# Designing a minibinder for a DNA polymerase related protein

The target is a DNA polymerase related protein from Saccharopolyspora erythraea, possibly a single domain of it.

Target sequence: MRPEIVVCLGATAAQALMGSDFRISKERGVLLDFPEIAGVEPRPASLLATTHPSAVVRAPDRREAYRGLLSDLEVVAAALGS

Starting binder, the initial template: NSPAEEAVRRAQEEAAAILSEILKKRMGGSREERERKMLRVVFLAPSEEIVRLVKEGKREVAIEKLKEEIREWMERARALAQ

Predicted structure:
């Protein structure tokens, strides 16, 4: 069995996997093809980046930040649908 | 259990709890069905060491550590599936 979706909590994990040019502000909440990485077999199908939960707690507008995290995870839930 | 390891686990649990609640609202259904869907997802929350490595331009080292986290998840999933 393999994971189908890898969720990166924060920009750092996503940049490590996708490259330093990855812009979480532009690419968050979108299911992307998981990159080929040596030693990760079988390859997961998708990657999605979102906010780290600790960043939500520290945000100037915590409600807005939480809604963003929730919205991103709604995309994951939809992909897991039947 | 180091403080860094606890922080990673907490972030993963918080994100997983949110996704679980979304699934519960979207589908209802049995706990077992939702749990099976949850096994298709891996949450990556980088430790402070991984964050530092990426900031220092040591992307390959950070990727190796993230690959280890993914492999550990795959080992747990395989053990559960027998």
């Amino acid at each position: 069995m393999r994971p189908e979706i890898v969720v990166c909590l924060g920009a750092t994990a996503a940049q490590a996997l996708m490259g330093s040019d990855f812009r979480i502000s532009k690419e968050r909440g979108v299911l992307l093809d998981f990159p080929e990485i040596a030693g990760v077999e079988p390859r997961p199908a998708s990657l999605l980046a979102t906010t780290h939960p600790s960043a939500v707690v520290r945000a100037p507008d915590r409600r807005e930040a939480y809604r963003g995290l929730l919205s991103d995870l709604e995309v994951v839930a939809a992909a897991l649908g039947s | 259990n180091s403080p860094a390891e606890e922080a990673v686990r907490r972030a993963q649990e918080e994100a997983a709890a949110i996704l679980s609640e979304i699934l519960k609202k979207r589908m209802g259904g049995s706990r077992e069905e939702r749990e099976r869907k949850m096994l298709r997802v891996v949450f990556l929350a980088p430790s402070e060491e991984i964050v530092r490595l990426v900031k220092e331009g040591k992307r390959e080292v950070a990727i190796e550590k993230l690959k280890e986290e993914i492999r550990e998840w795959m080992e747990r999933a395989r053990a559960l599936a027998q």

The structures here are computed rather than measured, so every effect on binding is a prediction.

## The first and fourth helices

The first candidate changes R to L at position 26 and W to G at position 73. In the binder's first helix, R26 forms a salt bridge with target E74 and rests against A78, while W73, in its fourth helix, has no stable contact. Predicted binding is reduced. L26 lies against target L70, L73 and E74 but cannot pair charges, and the first helix shifts its contacts around target P53. The lost salt bridge may be responsible, or glycine may weaken the fourth helix.

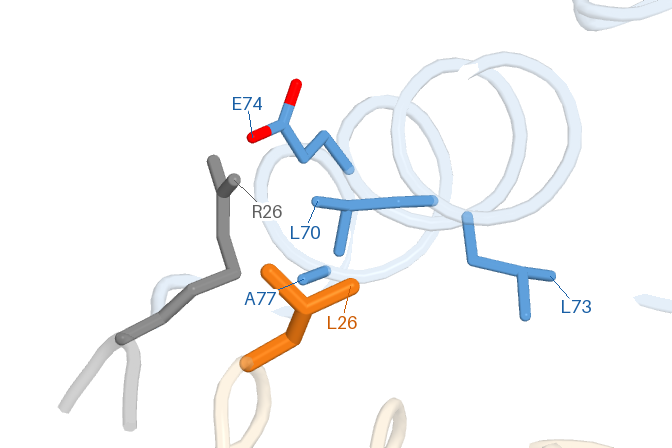
R to L at position 26 near target L70, L73, E74 and A77, with the old binder overlaid on the new pose; the old side chain is gray, the new one orange and target residues blue. The close-ups each come from a single predicted structure, whose polar contacts are dashed; only those that persist from model to model count as bonds in the text.

The next mutations are R to F at position 59 and W to K at position 73. Binder R59 hydrogen-bonds to the backbone of target A16 and L17, and W73 has no lasting partner. Predicted binding is unchanged, and the template stays. Neither new residue holds a contact, so the arginine's hydrogen bonds appear dispensable.

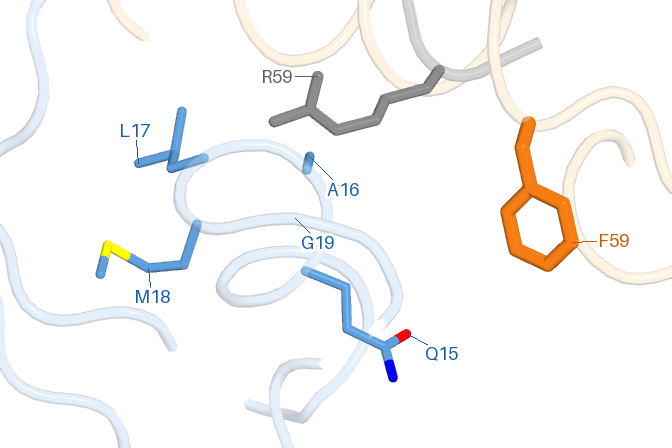
R to F at position 59, beside target Q15 through G19.

Another candidate combines R to K at position 26 with L to Q at position 66, replacing the binder's partner for target E74 and a leucine that touches target A13. Predicted affinity holds steady. K26 keeps the salt bridge, and Q66 reaches target A13 and A16. The conserved charge plausibly explains why lysine is tolerated.

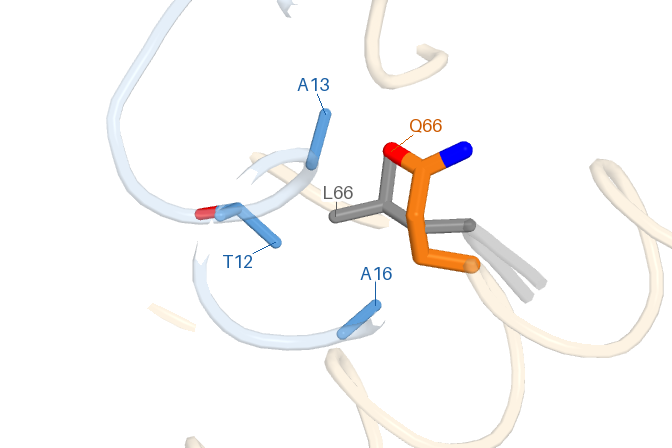
L to Q at position 66 near target T12, A13 and A16, with the old binder overlaid on the new pose.

## The paired strands and their surroundings

Binder E14 rests on target P53, and binder V42 touches target P3 while its backbone pairs with I5 and V7. With E to K at position 14 and V to A at position 42, computed binding stays level. Both replacements keep those contacts. Strand pairing uses backbone atoms, which probably lets it survive a smaller side chain.

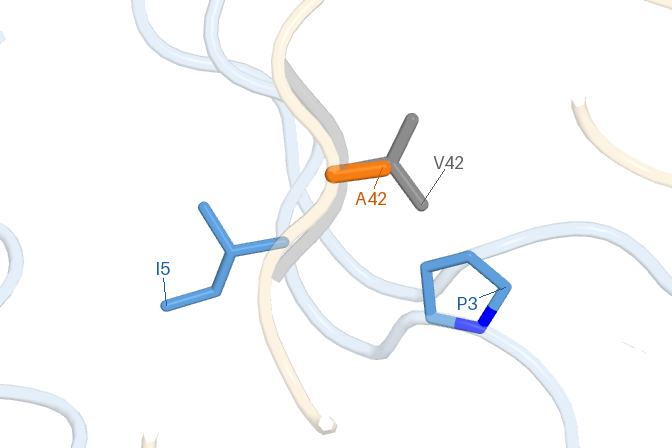
V to A at position 42, beside target P3 and I5.

W to K at position 73 returns, now with M to Q at position 74. Of the two original residues, only M74 has a stable contact, with target P3. This candidate is an equivalent predicted binder. Q74 retains that contact and hydrogen-bonds to the backbone of target P42, evidently too little to make a net difference.

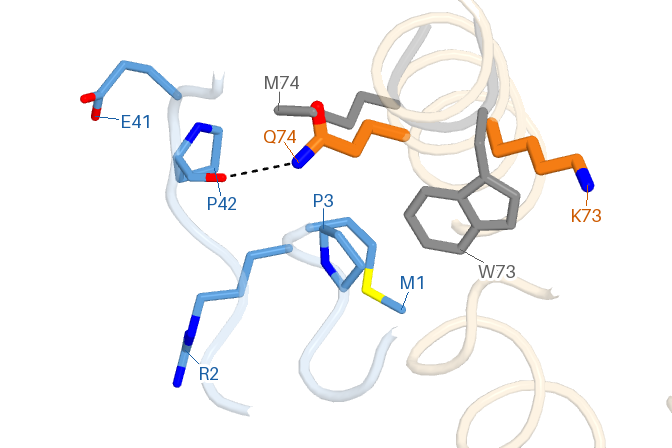
M to Q at position 74 and W to K at position 73, with target M1, R2, P3, E41 and P42.

Three mutations follow: K to R at position 25, K to A at position 37 and V to I at position 42. Binder K25 has no regular partner, K37 touches and hydrogen-bonds to target L80, and V42 meets target P3. Predicted binding is unchanged. R25 gains a salt bridge to target E74 and I42 adds target V6, while A37 only grazes L80. These gains and losses may cancel, or each may be minor.

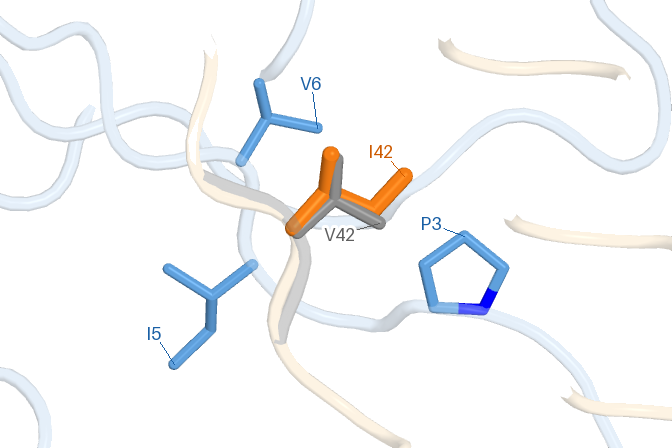
V to I at position 42, beside target P3, I5 and V6.

## The face of the target's last helix

The next candidate carries A to G at position 11, L to F at position 19 and L to R at position 39. In the template, A11 touches target P53, L19 sits against target V76 and A77, and L39 brushes target M1. Computed binding goes down. F19 spreads across target L73, V76, A77 and L80, R39 rests on M1, and G11 makes only faint contact. Binder I18 and I22 each lose a partner, so the ring may crowd the helices apart, although glycine could also loosen the binder's helix.

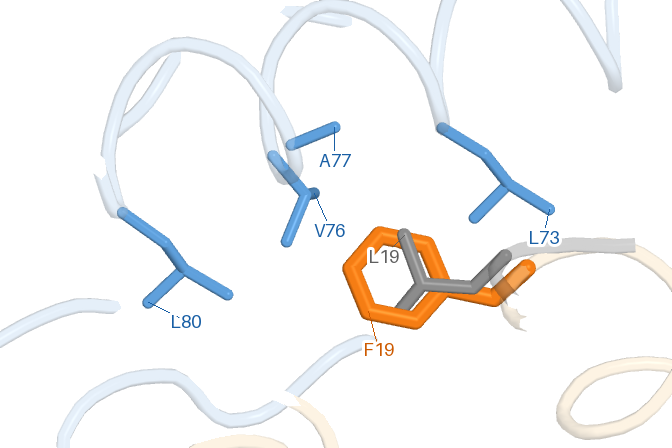
L to F at position 19, against target L73, V76, A77 and L80.

L to N at position 19 is then paired with R to Y at position 59, altering the contacts with target V76 and A77 and with the backbone of target A16 and L17. Predicted affinity decreases sharply. The complex cannot be modeled reliably, so new contacts are unknown. Since another aromatic residue is tolerated at 59, the likelier cause is a polar amide facing a nonpolar surface at 19.

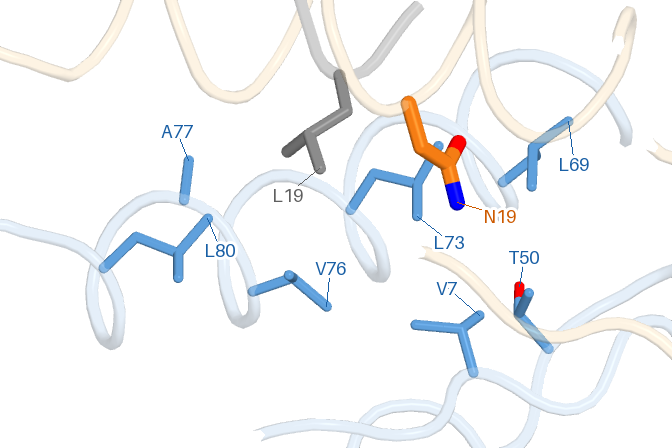
L to N at position 19, overlaid on the earlier design's pose, with target V7, L69, L73, V76, A77 and L80 among the residues shown.

## The central strand and flanking helices

Two valines change together, V to H at position 42 and V to M at position 54. The first touches target P3 from the binder's strand, and the second touches target T12 from its third helix. Predicted binding is improved, and this candidate becomes the template. H42 keeps the backbone pairing but leaves P3, while M54 extends across target T12, Q15 and A16. The fourth helix also finds target V6, F34 and G39. Methionine's longer reach is a plausible contributor, though neither mutation is tested alone.

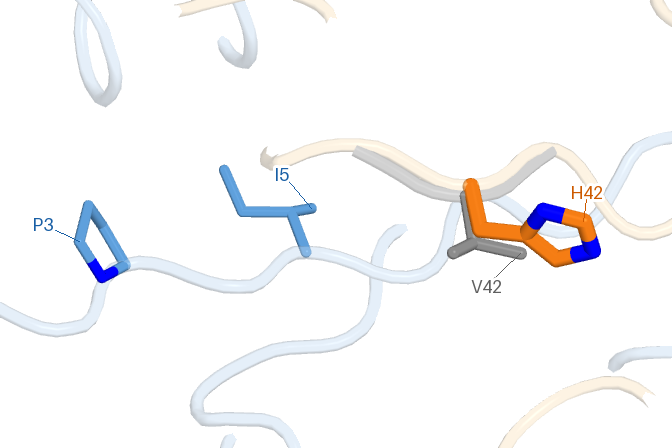
V to H at position 42, beside target P3 and I5.

On this template, A15 touches target L9 and R78 touches target P42. Changing A to S at position 15 and R to P at position 78 leaves predicted affinity about the same. S15 still meets L9, and P78 has no stable contact. Serine is nearly alanine's size, and a proline so near the chain's end probably disturbs little of the helix.

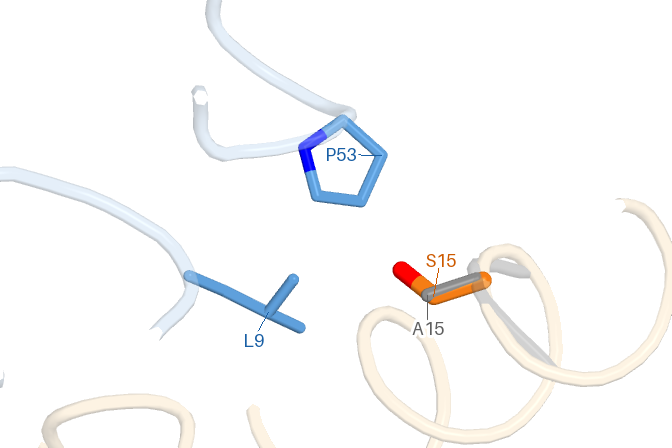
A to S at position 15, near target L9 and P53.

Next come R to T at position 40 and I to V at position 70. Binder R40 lies against target P3 and L80 and pairs with the I5 backbone, while I70 touches target L17 and F34. Computed binding barely moves. T40 preserves the pairing and hydrogen-bonds to the P3 backbone, and V70 shifts to target V40 and P44. Binder M54 also loses target Q15 and A16, a caution against crediting the earlier gain to those contacts alone.

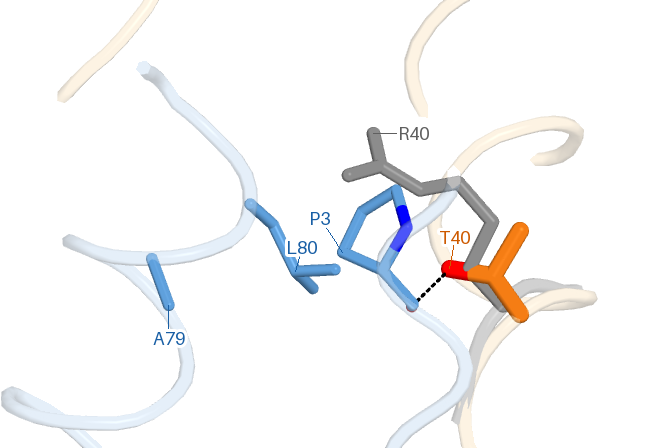
R to T at position 40, with target P3, A79 and L80.

A to I at position 15 and L to D at position 19 replace the binder residues that touch target L9 and target V76 and A77, respectively. The result is a far poorer predicted binder. I15 meets target P53 instead, D19 scarcely reaches the target, and binder I18 loses target Y66 and L69. Burying a carboxylate among nonpolar side chains is costly, which fits the asparagine result, but the bulkier I15 may share the blame.

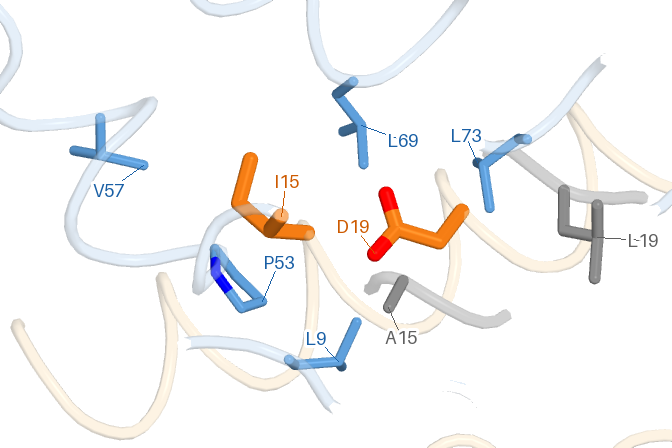
L to D at position 19 and A to I at position 15 near target L9, P53, V57, L69 and L73, with the old binder overlaid on the new pose.

## The fourth helix and neighboring positions

The following candidate has G to L at position 29, E to R at position 35 and M to R at position 74. Binder G29 and E35 have no stable target contacts, and M74 now rests on target P42 and P44. Predicted affinity increases, and all three mutations enter the template. R74 keeps both prolines, hydrogen-bonds to the P42 backbone and forms a salt bridge with target E4. Glutamine made a similar hydrogen bond without benefit on the earlier template, which points to the charge. L29 and R35 make no lasting contact but could act through the binder's fold.

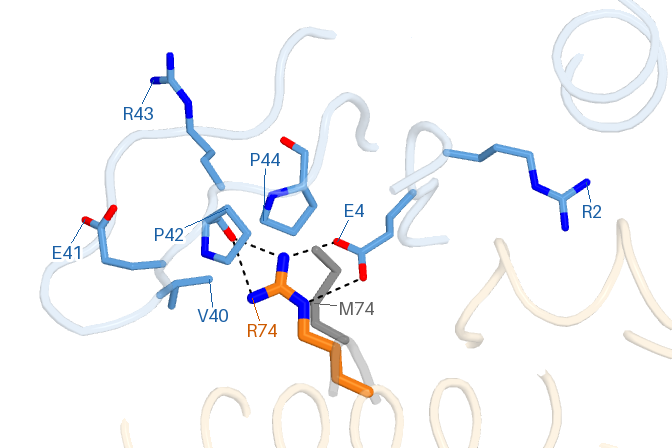
M to R at position 74, with target R2, E4 and V40 through P44.

Binder I63 touches target A16, and W73 by now touches target E4. The next candidate changes I to L at position 63 and W to L at position 73. Computed binding goes up, making this the new template. L63 nestles against target L17 and I37, L73 has no stable contact, and binder H42 gains a hydrogen bond to target E4. Leucine may fit the nonpolar patch better at 63, and removing the tryptophan may give the histidine room.

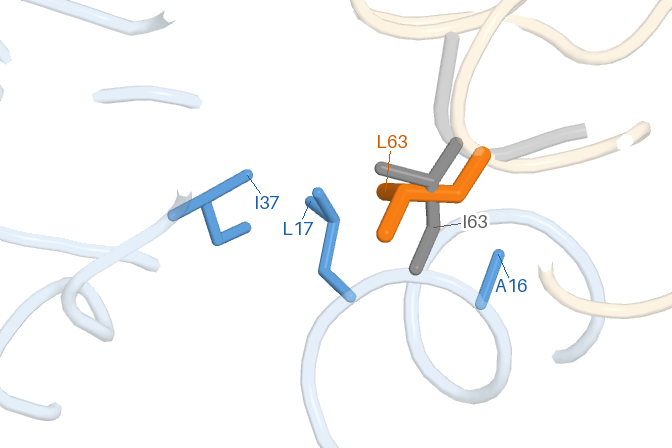
I to L at position 63, beside target A16, L17 and I37.

A to L at position 11 and A to I at position 45 are combined with R to M at position 74. Both alanines lightly touch target L9 and H52, with A11 also near P53, while R74 bridges to target E4. Together the mutations are expected to hurt binding. L11 meets target P53 and I45 meets L9, but M74 keeps only P44. This supports a role for the salt bridge, although the larger side chains may also displace the first helix, which loses contacts with target L9 and L69.

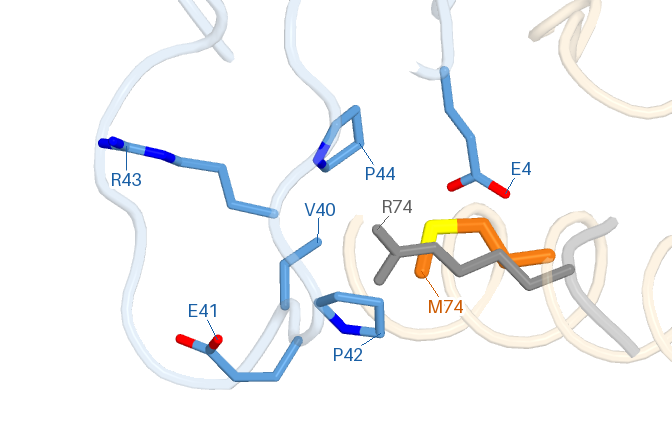
R to M at position 74, with target E4 and V40 through P44.

## Around the target's short helix

Binder L44 touches target V6, C8, A13 and L17, whereas I70 only skims target F34 and V40. With L to V at position 44 and I to L at position 70, predicted binding is unchanged. V44 gives up the side-chain contacts but still pairs with the backbone of target V7 and L9. L70 reaches target V6 and may partly compensate.

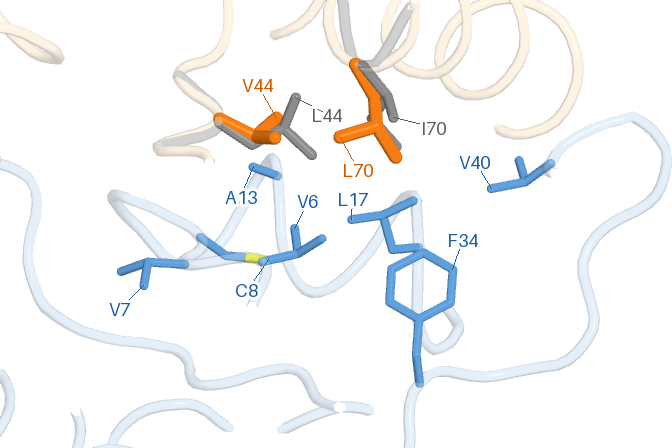
L to V at position 44 and I to L at position 70, among target V6, V7, C8, A13, L17, F34 and V40.

F to V at position 43 and R to A at position 59 shorten two side chains. Binder F43 covers target V7 and L9, and R59 hydrogen-bonds to the backbone of target Q15, A16 and L17. Computed binding stays much the same. V43 retains L9, and A59 holds no contact, again suggesting that the arginine contributes little.

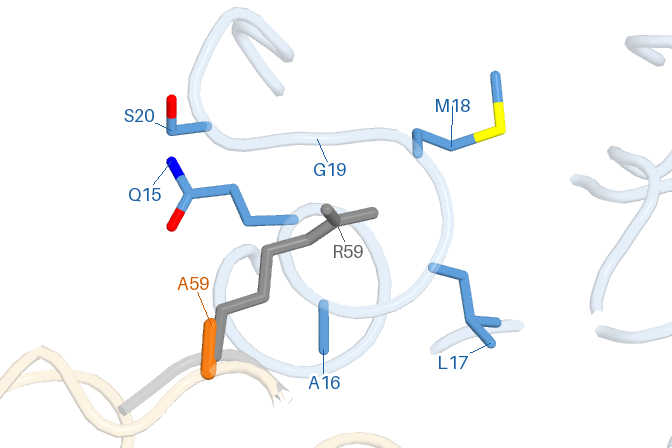
R to A at position 59, beside target Q15 through S20.

## What the target favors

The best design is the template carrying L29, R35, H42, M54, L63, L73 and R74. Its interface is modeled with confidence, and its predicted binding is greatly improved over the start.

Final sequence: NSPAEEAVRRAQEEAAAILSEILKKRMGLSREERRRKMLRVHFLAPSEEIVRLMKEGKREVALEKLKEEIRELRERARALAQ

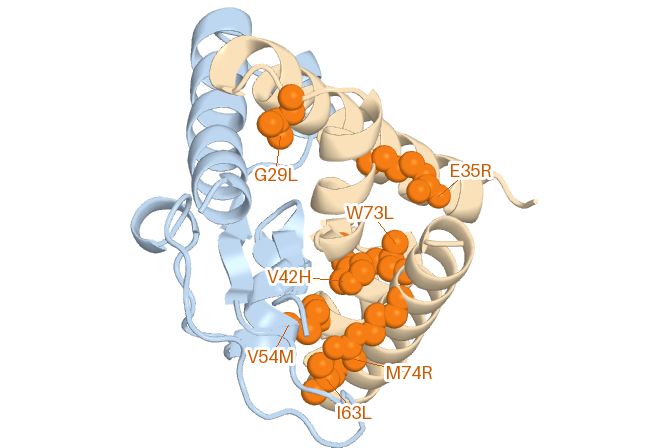
The final complex, with the target pale blue, the binder pale orange and the side chains that differ from the start as orange spheres.

The predictions favor a binder strand whose backbone, at positions 40, 42 and 44, pairs with target I5, V7 and L9, with considerable freedom in its side chains. Beside it, binder I18, L19, I22 and L23 form a nonpolar helical face against the target's last helix. Leucine is the preferred residue at 19, since candidates with a polar, acidic or aromatic replacement all fare worse, though each carries other mutations.

On the other side of the strand, the predictions favor flexible nonpolar residues, M54 and L63, over target T12, A16, L17 and I37. Arginine at 74, with H42 nearby, suits target E4, and a positive residue at 26 appears compatible with target E74. Position 59 accepts both small and aromatic residues. The changes to avoid, on these predictions, are polarity at 19, loss of the charge at 74 and, more tentatively, glycine within the helices or added bulk at 11, 15 and 45.